# Mutating a minibinder against a MarR family regulator

A histidine on one of the target's helices sat in the middle of the binding site, with alanines and a loop valine close by. The target was a DNA-binding MarR family transcriptional regulator from Actinomycetes, and the binder was a 76-residue, three-helix minibinder. All structures and binding effects described here came from computation, not from measurement.

Target sequence: MPIEEWPTMTTEPTPRADTAPDDRAAPAPEDLLEPLALVVRGHHDDLTAVAARHGLSTSQARALIALTEPMPMSALAAHLVCDASNATGLIGRMEARGLVVRTPAPGDRRSKVASRTPEGTALAHTIRAEMRAVHGALEALTPEERTALLPLLERLGQLLYA

Starting binder: SFEFDERTYLDLLFMIEIALMTVEKAKENGHKNKKEIKKLMKKFYKAIAKFVKTKTEKSFKKIKKIFRKIIRLARQ

A model of the two together, with the target as the first chain:
Amino acid sequence: MPIEEWPTMTTEPTPRADTAPDDRAAPAPEDLLEPLALVVRGHHDDLTAVAARHGLSTSQARALIALTEPMPMSALAAHLVCDASNATGLIGRMEARGLVVRTPAPGDRRSKVASRTPEGTALAHTIRAEMRAVHGALEALTPEERTALLPLLERLGQLLYA
Amino acid sequence: SFEFDERTYLDLLFMIEIALMTVEKAKENGHKNKKEIKKLMKKFYKAIAKFVKTKTEKSFKKIKKIFRKIIRLARQ
Repeated sequence: MPIEEWPTMTTEPTPRADTAPDDRAAPAPEDLLEPLALVVRGHHDDLTAVAARHGLSTSQARALIALTEPMPMSALAAHLVCDASNATGLIGRMEARGLVVRTPAPGDRRSKVASRTPEGTALAHTIRAEMRAVHGALEALTPEERTALLPLLERLGQLLYA
Repeated sequence: SFEFDERTYLDLLFMIEIALMTVEKAKENGHKNKKEIKKLMKKFYKAIAKFVKTKTEKSFKKIKKIFRKIIRLARQ
């Protein structure tokens, strides 16, 4: 008897808002943010910790690593994202430790080029060798895990830097 | 409006680190564009130096433009 009066459109059954696959099986984008942040932070913290063990600021370590070949002081200041006076002070302290030398630039005696000494080169290699926190974590992954991860990382990088 | 703050500084540090790894990898692998990538690296440093002096949005955008060129060339 009441069936004929059953509303045809007043029920809430249209709510098939989930025509997509069941999202409970896949992480939401925000579920990936904390793990990603931990990896990025781990890499950053690694350099800071290694530099400190060798009595260097992070900026000094970055400068030492960058000097794989001689650099004009202007390029080095840009690399450190600082002005020329700050770069001069930082490099002067490294020079006093025997890690770097400054020499006149070819064709412009007022311009200086920074380069590593043999002791500075050895220390840069040591710092690079000790910066293995992320590398060590990647080595602990199985080959299958690294194979799966590489294309995902490449895709994410493309999306961030298209 | 544009502001040179800690976030902008960290963005620059990451771009510099990535650009250096890109140049090193291009050199190691004998990349067909390695000469142009190295030339862009010089322009990249010049753009950063200008930004440190001027601290304007325009100079920061130029850094990002050169950075993207480096990345695109390295992917070819």

In the starting model, that histidine, His79, was surrounded by binder residues Ile16, Leu20 and Tyr45. The binder's Tyr9, Leu12 and Val52 met target Val81, while its third helix lay against target Gln158 and Tyr161. Each candidate was made from, and compared with, the working design, meaning the best one up to that point. Mutated residues always belong to the binder, and the partners they touched belong to the target.

## 1. Leu13Asp, Glu17Ser, Val52Leu

On helix 1, Leu13 grazed Arg62 and Val81, and Glu17 hydrogen-bonded to His43. On helix 2, Val52 rested against the loop of Val81, Cys82 and Asp83. The candidate was a poorer predicted binder and was dropped. It could not be placed reliably on the target, so the contacts offered no explanation.

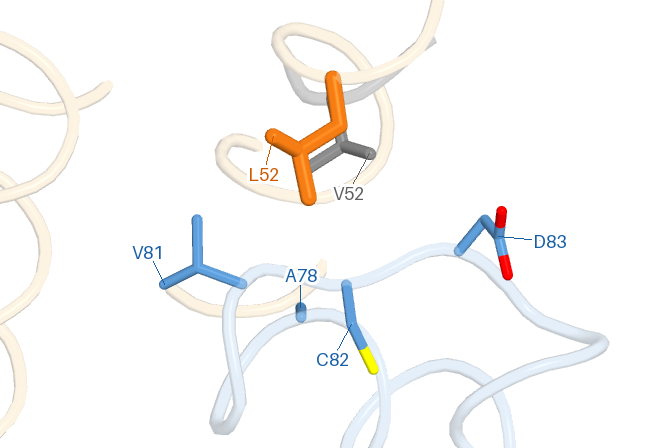
Val52Leu beside target Val81, Cys82 and Asp83, with the old side chain in gray, the new one in orange and target residues in blue. Dashes in these pictures mark polar contacts in a single prediction; only those that persist from model to model count as bonds in the text.

## 2. Glu17Asp, Leu20Tyr

Both mutations lay on helix 1, where Glu17 bonded to His43 and Leu20 leaned on His79. Computed binding went up, and this became the working design.

Asp17 formed a salt bridge with Arg62. Tyr20 lay against Ala66 and His79 and hydrogen-bonded to Thr68 and the Ala66 backbone, while binder Val52 lost touch with Cys82. The new charge pair, the larger polar ring or both could have supplied the gain.

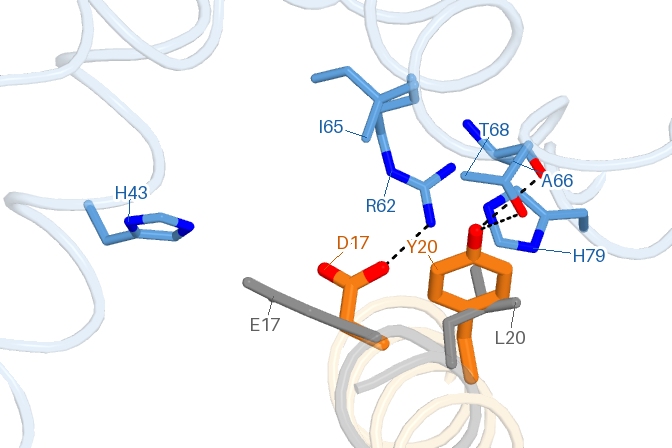
Leu20Tyr and Glu17Asp with target His43, Arg62, Ala66, Thr68 and His79.

## 3. Leu13Gln, Ile16Ala

Leu13 only brushed Arg62 and Val81, and Ile16, a turn further along helix 1, sat against His79. The pair was predicted to improve binding and was carried forward.

Gln13 settled against Arg62 and Val81 and made a backbone hydrogen bond with Arg62, while Ala16 still reached His79. Binder Ile48 gained contact with Val81, and Val52 recovered Cys82. A smaller side chain at position 16 may have let both helices seat more closely.

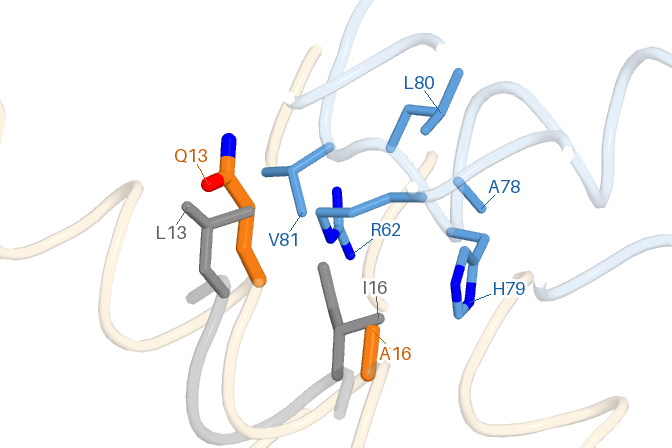
Leu13Gln and Ile16Ala with target Arg62, His79 and Val81.

## 4. Phe14Leu, Tyr45Ser, Arg72Val

Tyr45 on helix 2 covered Met71, Ala75, Ala78 and His79 and hydrogen-bonded to the histidine. Phe14 on helix 1 grazed Val40, as Arg72 on helix 3 did Tyr161 and Ala162. Computed binding went down sharply, and the candidate was discarded.

Ser45 just reached Ala78, Leu14 had no stable partner, and Val72 brushed Tyr161. Losing the tyrosine's broad contact seemed the likeliest cause, though it was not tested alone.

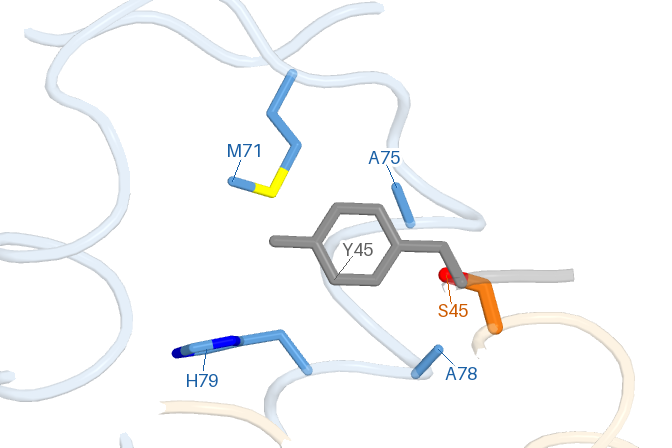
Tyr45Ser with target Met71, Ala75, Ala78 and His79.

## 5. Tyr45Arg, Arg72Lys

Arginine replaced the ring that spanned Met71, Ala75, Ala78 and His79, and lysine replaced the arginine near Tyr161 and Ala162. The result was a far poorer predicted binder, so the working design stood.

Arg45 reached Met71 and both alanines but no longer met His79, and Lys72 made no lasting contact. A long side chain apparently could not make up for a ring that engaged the histidine.

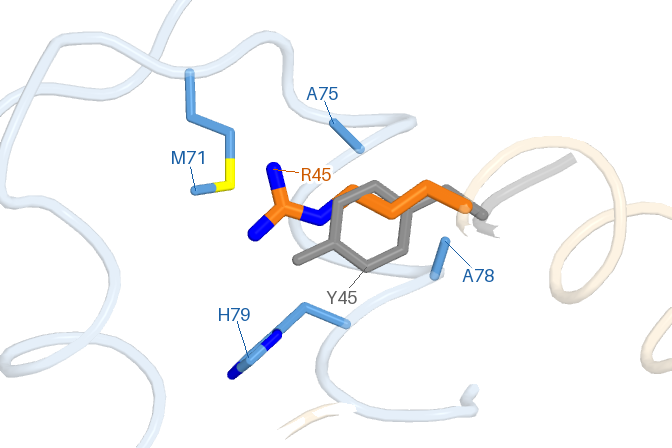
Tyr45Arg with target Met71, Ala75, Ala78 and His79.

## 6. Ala16Met, Phe67Tyr

Ala16 lay against His79, and Phe67 on helix 3 against Tyr161. This candidate underperformed badly in silico and was set aside. No trustworthy bound arrangement emerged. Methionine may have crowded His79, although an effect of the added hydroxyl at position 67 could not be excluded.

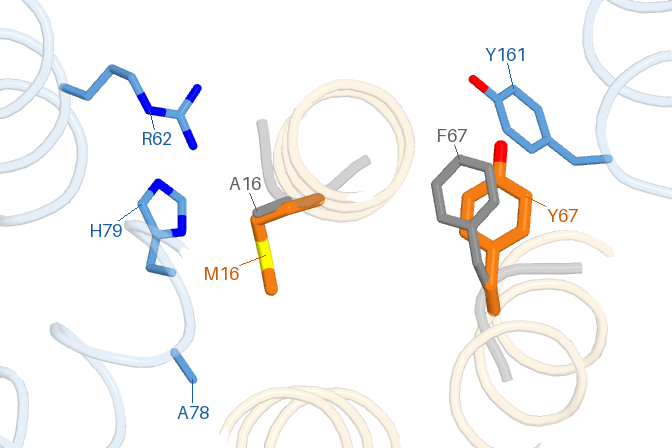
Ala16Met and Phe67Tyr with target Arg62, Ala78, His79 and Tyr161.

## 7. Gln13Leu, Ala16Phe

Gln13, which contacted Arg62 and Val81, reverted to leucine, and Ala16 beside His79 became aromatic. Together the mutations were predicted to be strongly deleterious, and neither was kept. The binder's placement was uncertain. Plausibly the phenyl ring did not fit, and removing the glutamine may have added to the cost.

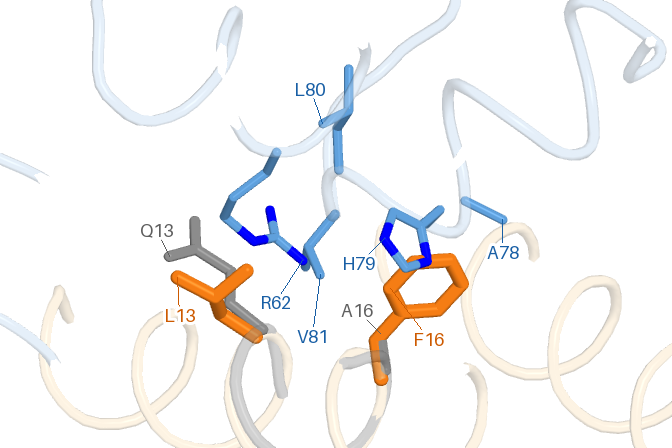
Gln13Leu and Ala16Phe, overlaid on the earlier design's pose, with target Arg62, His79 and Val81.

## 8. Val52Tyr, Arg68Leu

Val52 touched Val81, Cys82 and Asp83, while Arg68 on helix 3 lay along Tyr161 and hydrogen-bonded to its backbone. Computed binding fell steeply, leaving the working design unchanged.

Tyr52 met the same loop residues, but binder Ile48 lost Val81. Leu68 stayed on Tyr161 without the hydrogen bond. The bulky tyrosine may have propped helix 2 away from the loop, though this candidate could not separate the two mutations.

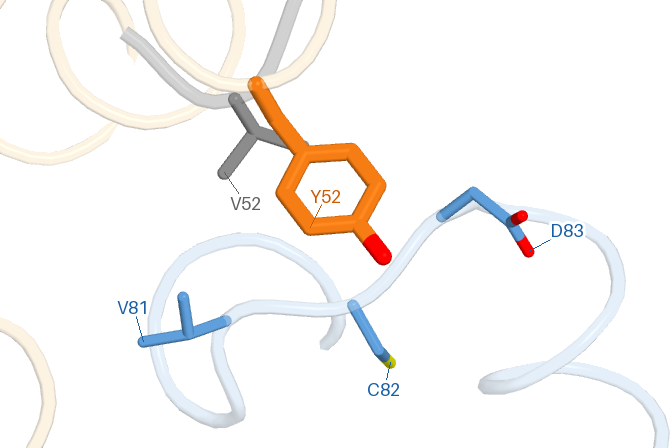
Val52Tyr with target Val81, Cys82 and Asp83.

## 9. Glu24Gln, Tyr45Phe

Glu24 on helix 1, in light contact with Thr68, lost its charge, and Tyr45, hydrogen-bonded to His79, lost its hydroxyl. The pair was predicted to impair binding severely and was rejected.

Phe45 kept Ala75, Ala78 and His79 but lacked the hydrogen bond and the Met71 contact. Gln24 skimmed Thr68 and Glu69. Elsewhere, binder Gln13 gained a bond to the Leu80 backbone, and Arg75 met Gly157. The tyrosine hydroxyl probably mattered, although the charge at position 24 might have too.

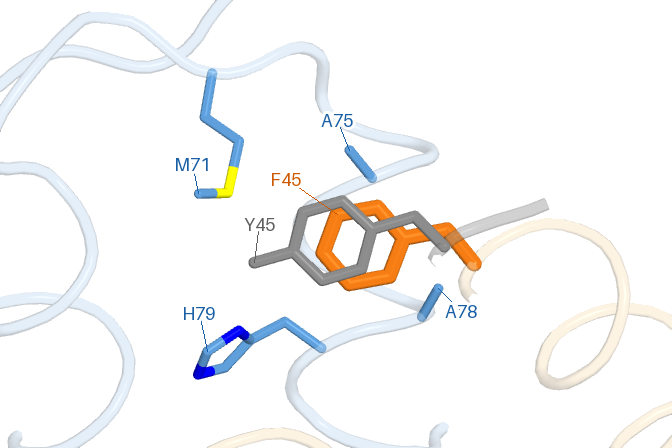
Tyr45Phe with target Met71, Ala75, Ala78 and His79.

## 10. Leu12Ile, Arg68Ile

Leu12 on helix 1 rested on Val81, and Arg68 bonded to the Tyr161 backbone. The mutations were predicted to be neutral and were not adopted.

Both isoleucines kept those partners, but the hydrogen bond disappeared. That bond therefore looked dispensable, which pointed to Val52Tyr as the likelier problem in candidate 8.

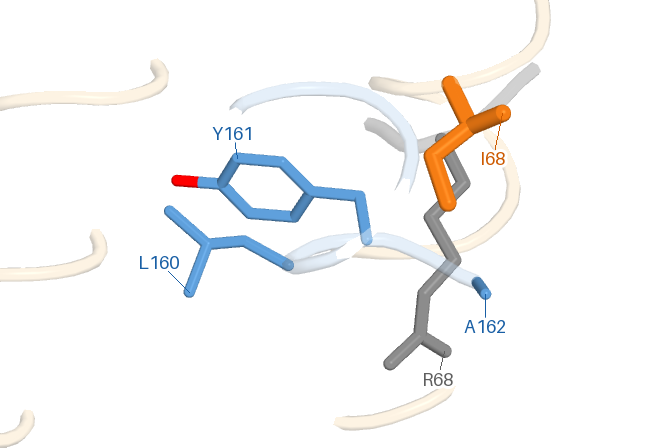
Arg68Ile with target Leu160, Tyr161 and Ala162.

## 11. Ala16Met, Asp17Glu

Ala16 touched His79, and in the working design Asp17 both paired with Arg62 and hydrogen-bonded to His79. Lengthening the two side chains gave a much poorer predicted binder, which was dropped.

The modelled complex was too uncertain to read. Methionine at position 16 had now accompanied two large losses, consistent with crowding, though the longer acid might also have disturbed the salt bridge.

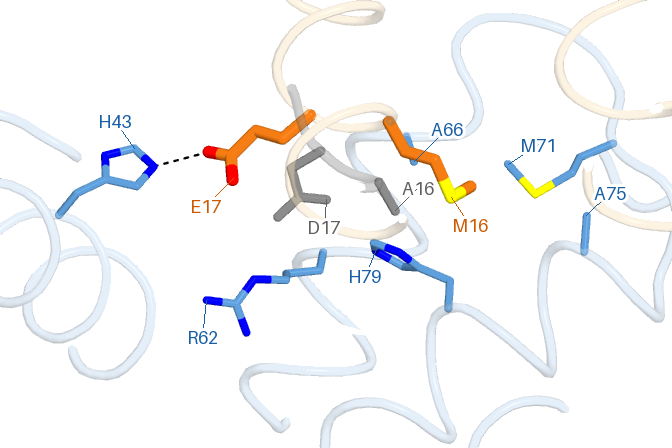
Ala16Met and Asp17Glu with target His43, Arg62 and His79.

## 12. Ala16Ile, Arg72Lys

Ala16, next to His79, returned to its original isoleucine, and Arg72, at the fringe of Tyr161 and Ala162, became lysine. The candidate underperformed in silico and was not kept.

Ile16 still touched His79, and Lys72 had no persistent partner. Binder Gln13 lost its bond with Arg62, and Ile48 lost Val81. Both contacts had appeared in candidate 3, supporting the idea that a small residue at position 16 let its neighbours reach the target.

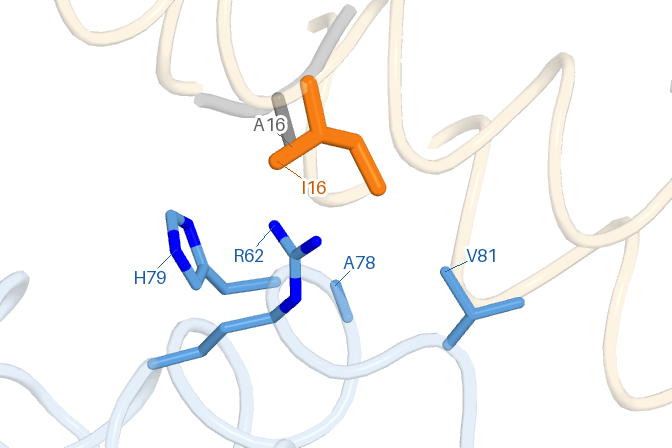
Ala16Ile with target Arg62, Ala78, His79 and Val81.

## 13. Ile48Arg, Arg75Ala

Ile48 on helix 2 sat against Ala78 and Val81, whereas Arg75 on helix 3 only skimmed Glu154 and Gln158. Computed binding dropped a long way, and the working design was retained. No dependable pose was found. Forcing a long, charged side chain onto a small nonpolar patch seemed the more likely cause.

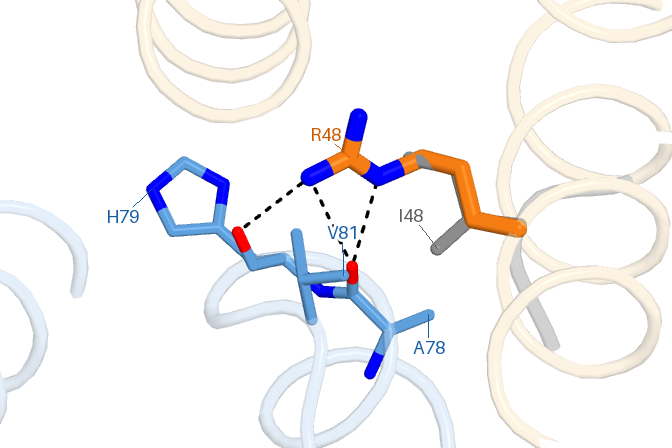
Ile48Arg with target Ala78, His79 and Val81.

## 14. Leu12Ile, Arg75Lys

Leu12 contacted Val81, and Arg75 lightly touched Glu154 and Gln158. Predicted binding was essentially unchanged, and neither mutation was carried forward. Ile12 held on to Val81 and Lys75 brushed Glu154, so similar side chains appeared to serve equally well.

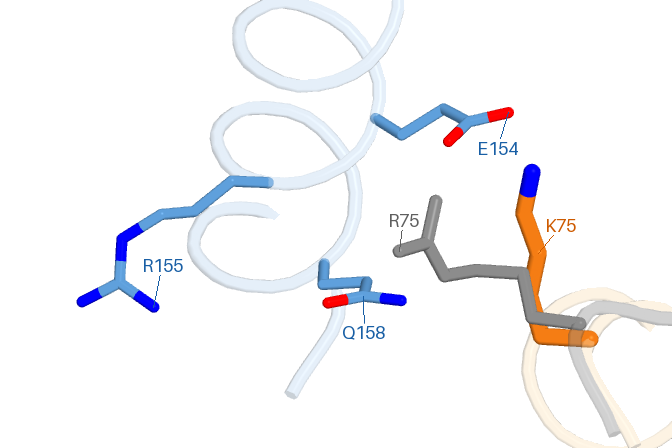
Arg75Lys with target Glu154, Arg155 and Gln158.

## 15. Leu10His, Arg68Val, Arg75His

Leu10 on helix 1 had no regular partner, Arg68 bonded to Tyr161, and Arg75 grazed Glu154 and Gln158. In silico the candidate roughly matched the working design, which stayed in place.

His10 reached His44, and binder Gln13 gained a bond to the Leu80 backbone. Val68 and His75 made only glancing contact with Tyr161 and Gln158, respectively. Either these arginines contributed little, or small gains and losses cancelled.

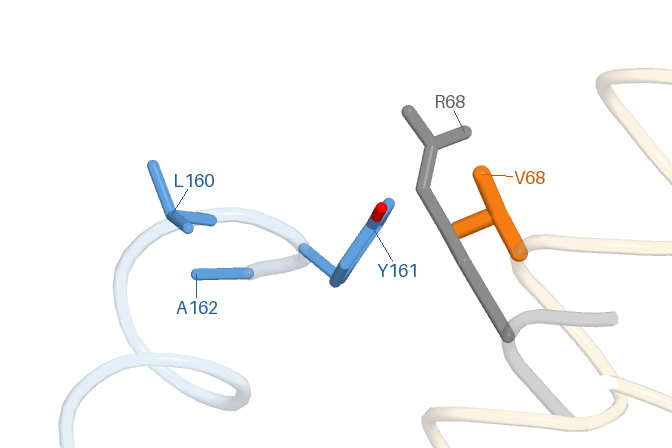
Arg68Val with target Leu160, Tyr161 and Ala162.

## 16. Leu12Phe, Asp17Lys

Leu12, against Val81, was enlarged, and Asp17, the partner of Arg62 and His79, had its charge reversed. The combination was predicted to be highly deleterious and was discarded. Without a reliable complex, the cause remained an inference: lysine would be expected to repel Arg62, and phenylalanine may have crowded Val81.

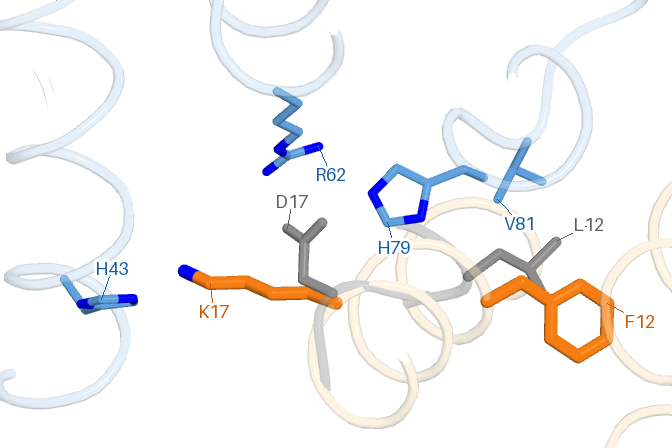
Asp17Lys and Leu12Phe with target His43, Arg62, His79 and Val81.

## 17. Phe14Tyr, Tyr20Leu, Ala49Arg

Phe14 grazed Val40, and Ala49 on helix 2 grazed Ala78. Tyr20 lay against Ala66 and His79, by now without its earlier hydrogen bonds. This candidate was a better predicted binder and became the working design.

Tyr14 rested on His44 and hydrogen-bonded to it, and Arg49 lay across Ser74 and Ala78. Leu20 kept both of the tyrosine's partners, while binder Tyr45 lost Met71. The added contacts at positions 14 and 49 plausibly explained the gain, but no mutation was isolated.

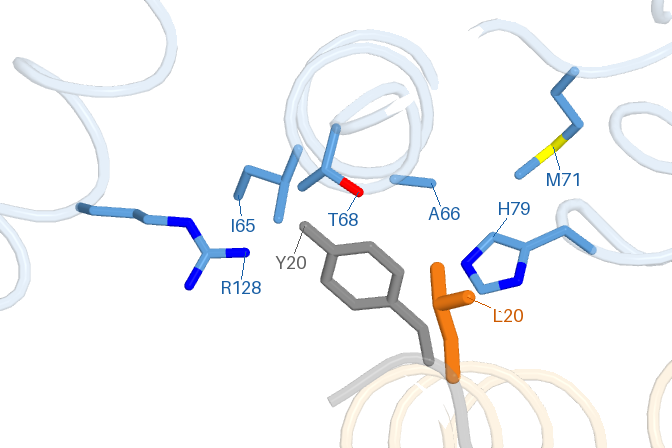
Tyr20Leu with target Ala66, Thr68, Met71 and His79.

## The resulting design

Candidate 17 was the best overall, a far better predicted binder than the start, with a confidently modelled interface. It carried Leu13Gln, Phe14Tyr, Ile16Ala, Glu17Asp and Ala49Arg, and position 20 had returned to leucine.

Final binder: SFEFDERTYLDLQYMADIALMTVEKAKENGHKNKKEIKKLMKKFYKAIRKFVKTKTEKSFKKIKKIFRKIIRLARQ

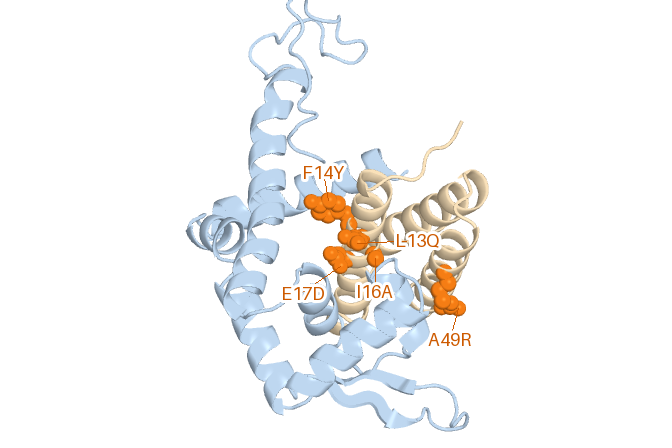
The whole final complex, with the target in pale blue, the binder in pale orange and side chains that differ from the start as orange spheres.

## What this target wants from a binder

The predictions favored a close fit around target His79 and Val81, supplied by binder helices 1 and 2. Around the histidine, they preferred a small alanine at position 16, an aspartate at 17 that also paired with target Arg62, and a tyrosine at 45 offering both a ring and a hydroxyl. Leucine or tyrosine served at 20. Around the valine, they favored medium-sized aliphatic residues at 12, 48 and 52, along with glutamine at 13.

At the rim, the best model had binder Tyr14 on target His44 and binder Arg49 on target Ser74 and Ala78. The binder's Glu24 hydrogen-bonded to Thr68, and its Lys27 formed a salt bridge with Glu69. Positions 68 and 75 on helix 3 appeared more tolerant of substitution.

Although mutations were always tested in groups, the predictions argued against bulk at positions 16 and 52, positive charge at 17 or 48, and replacing Tyr45, even with phenylalanine.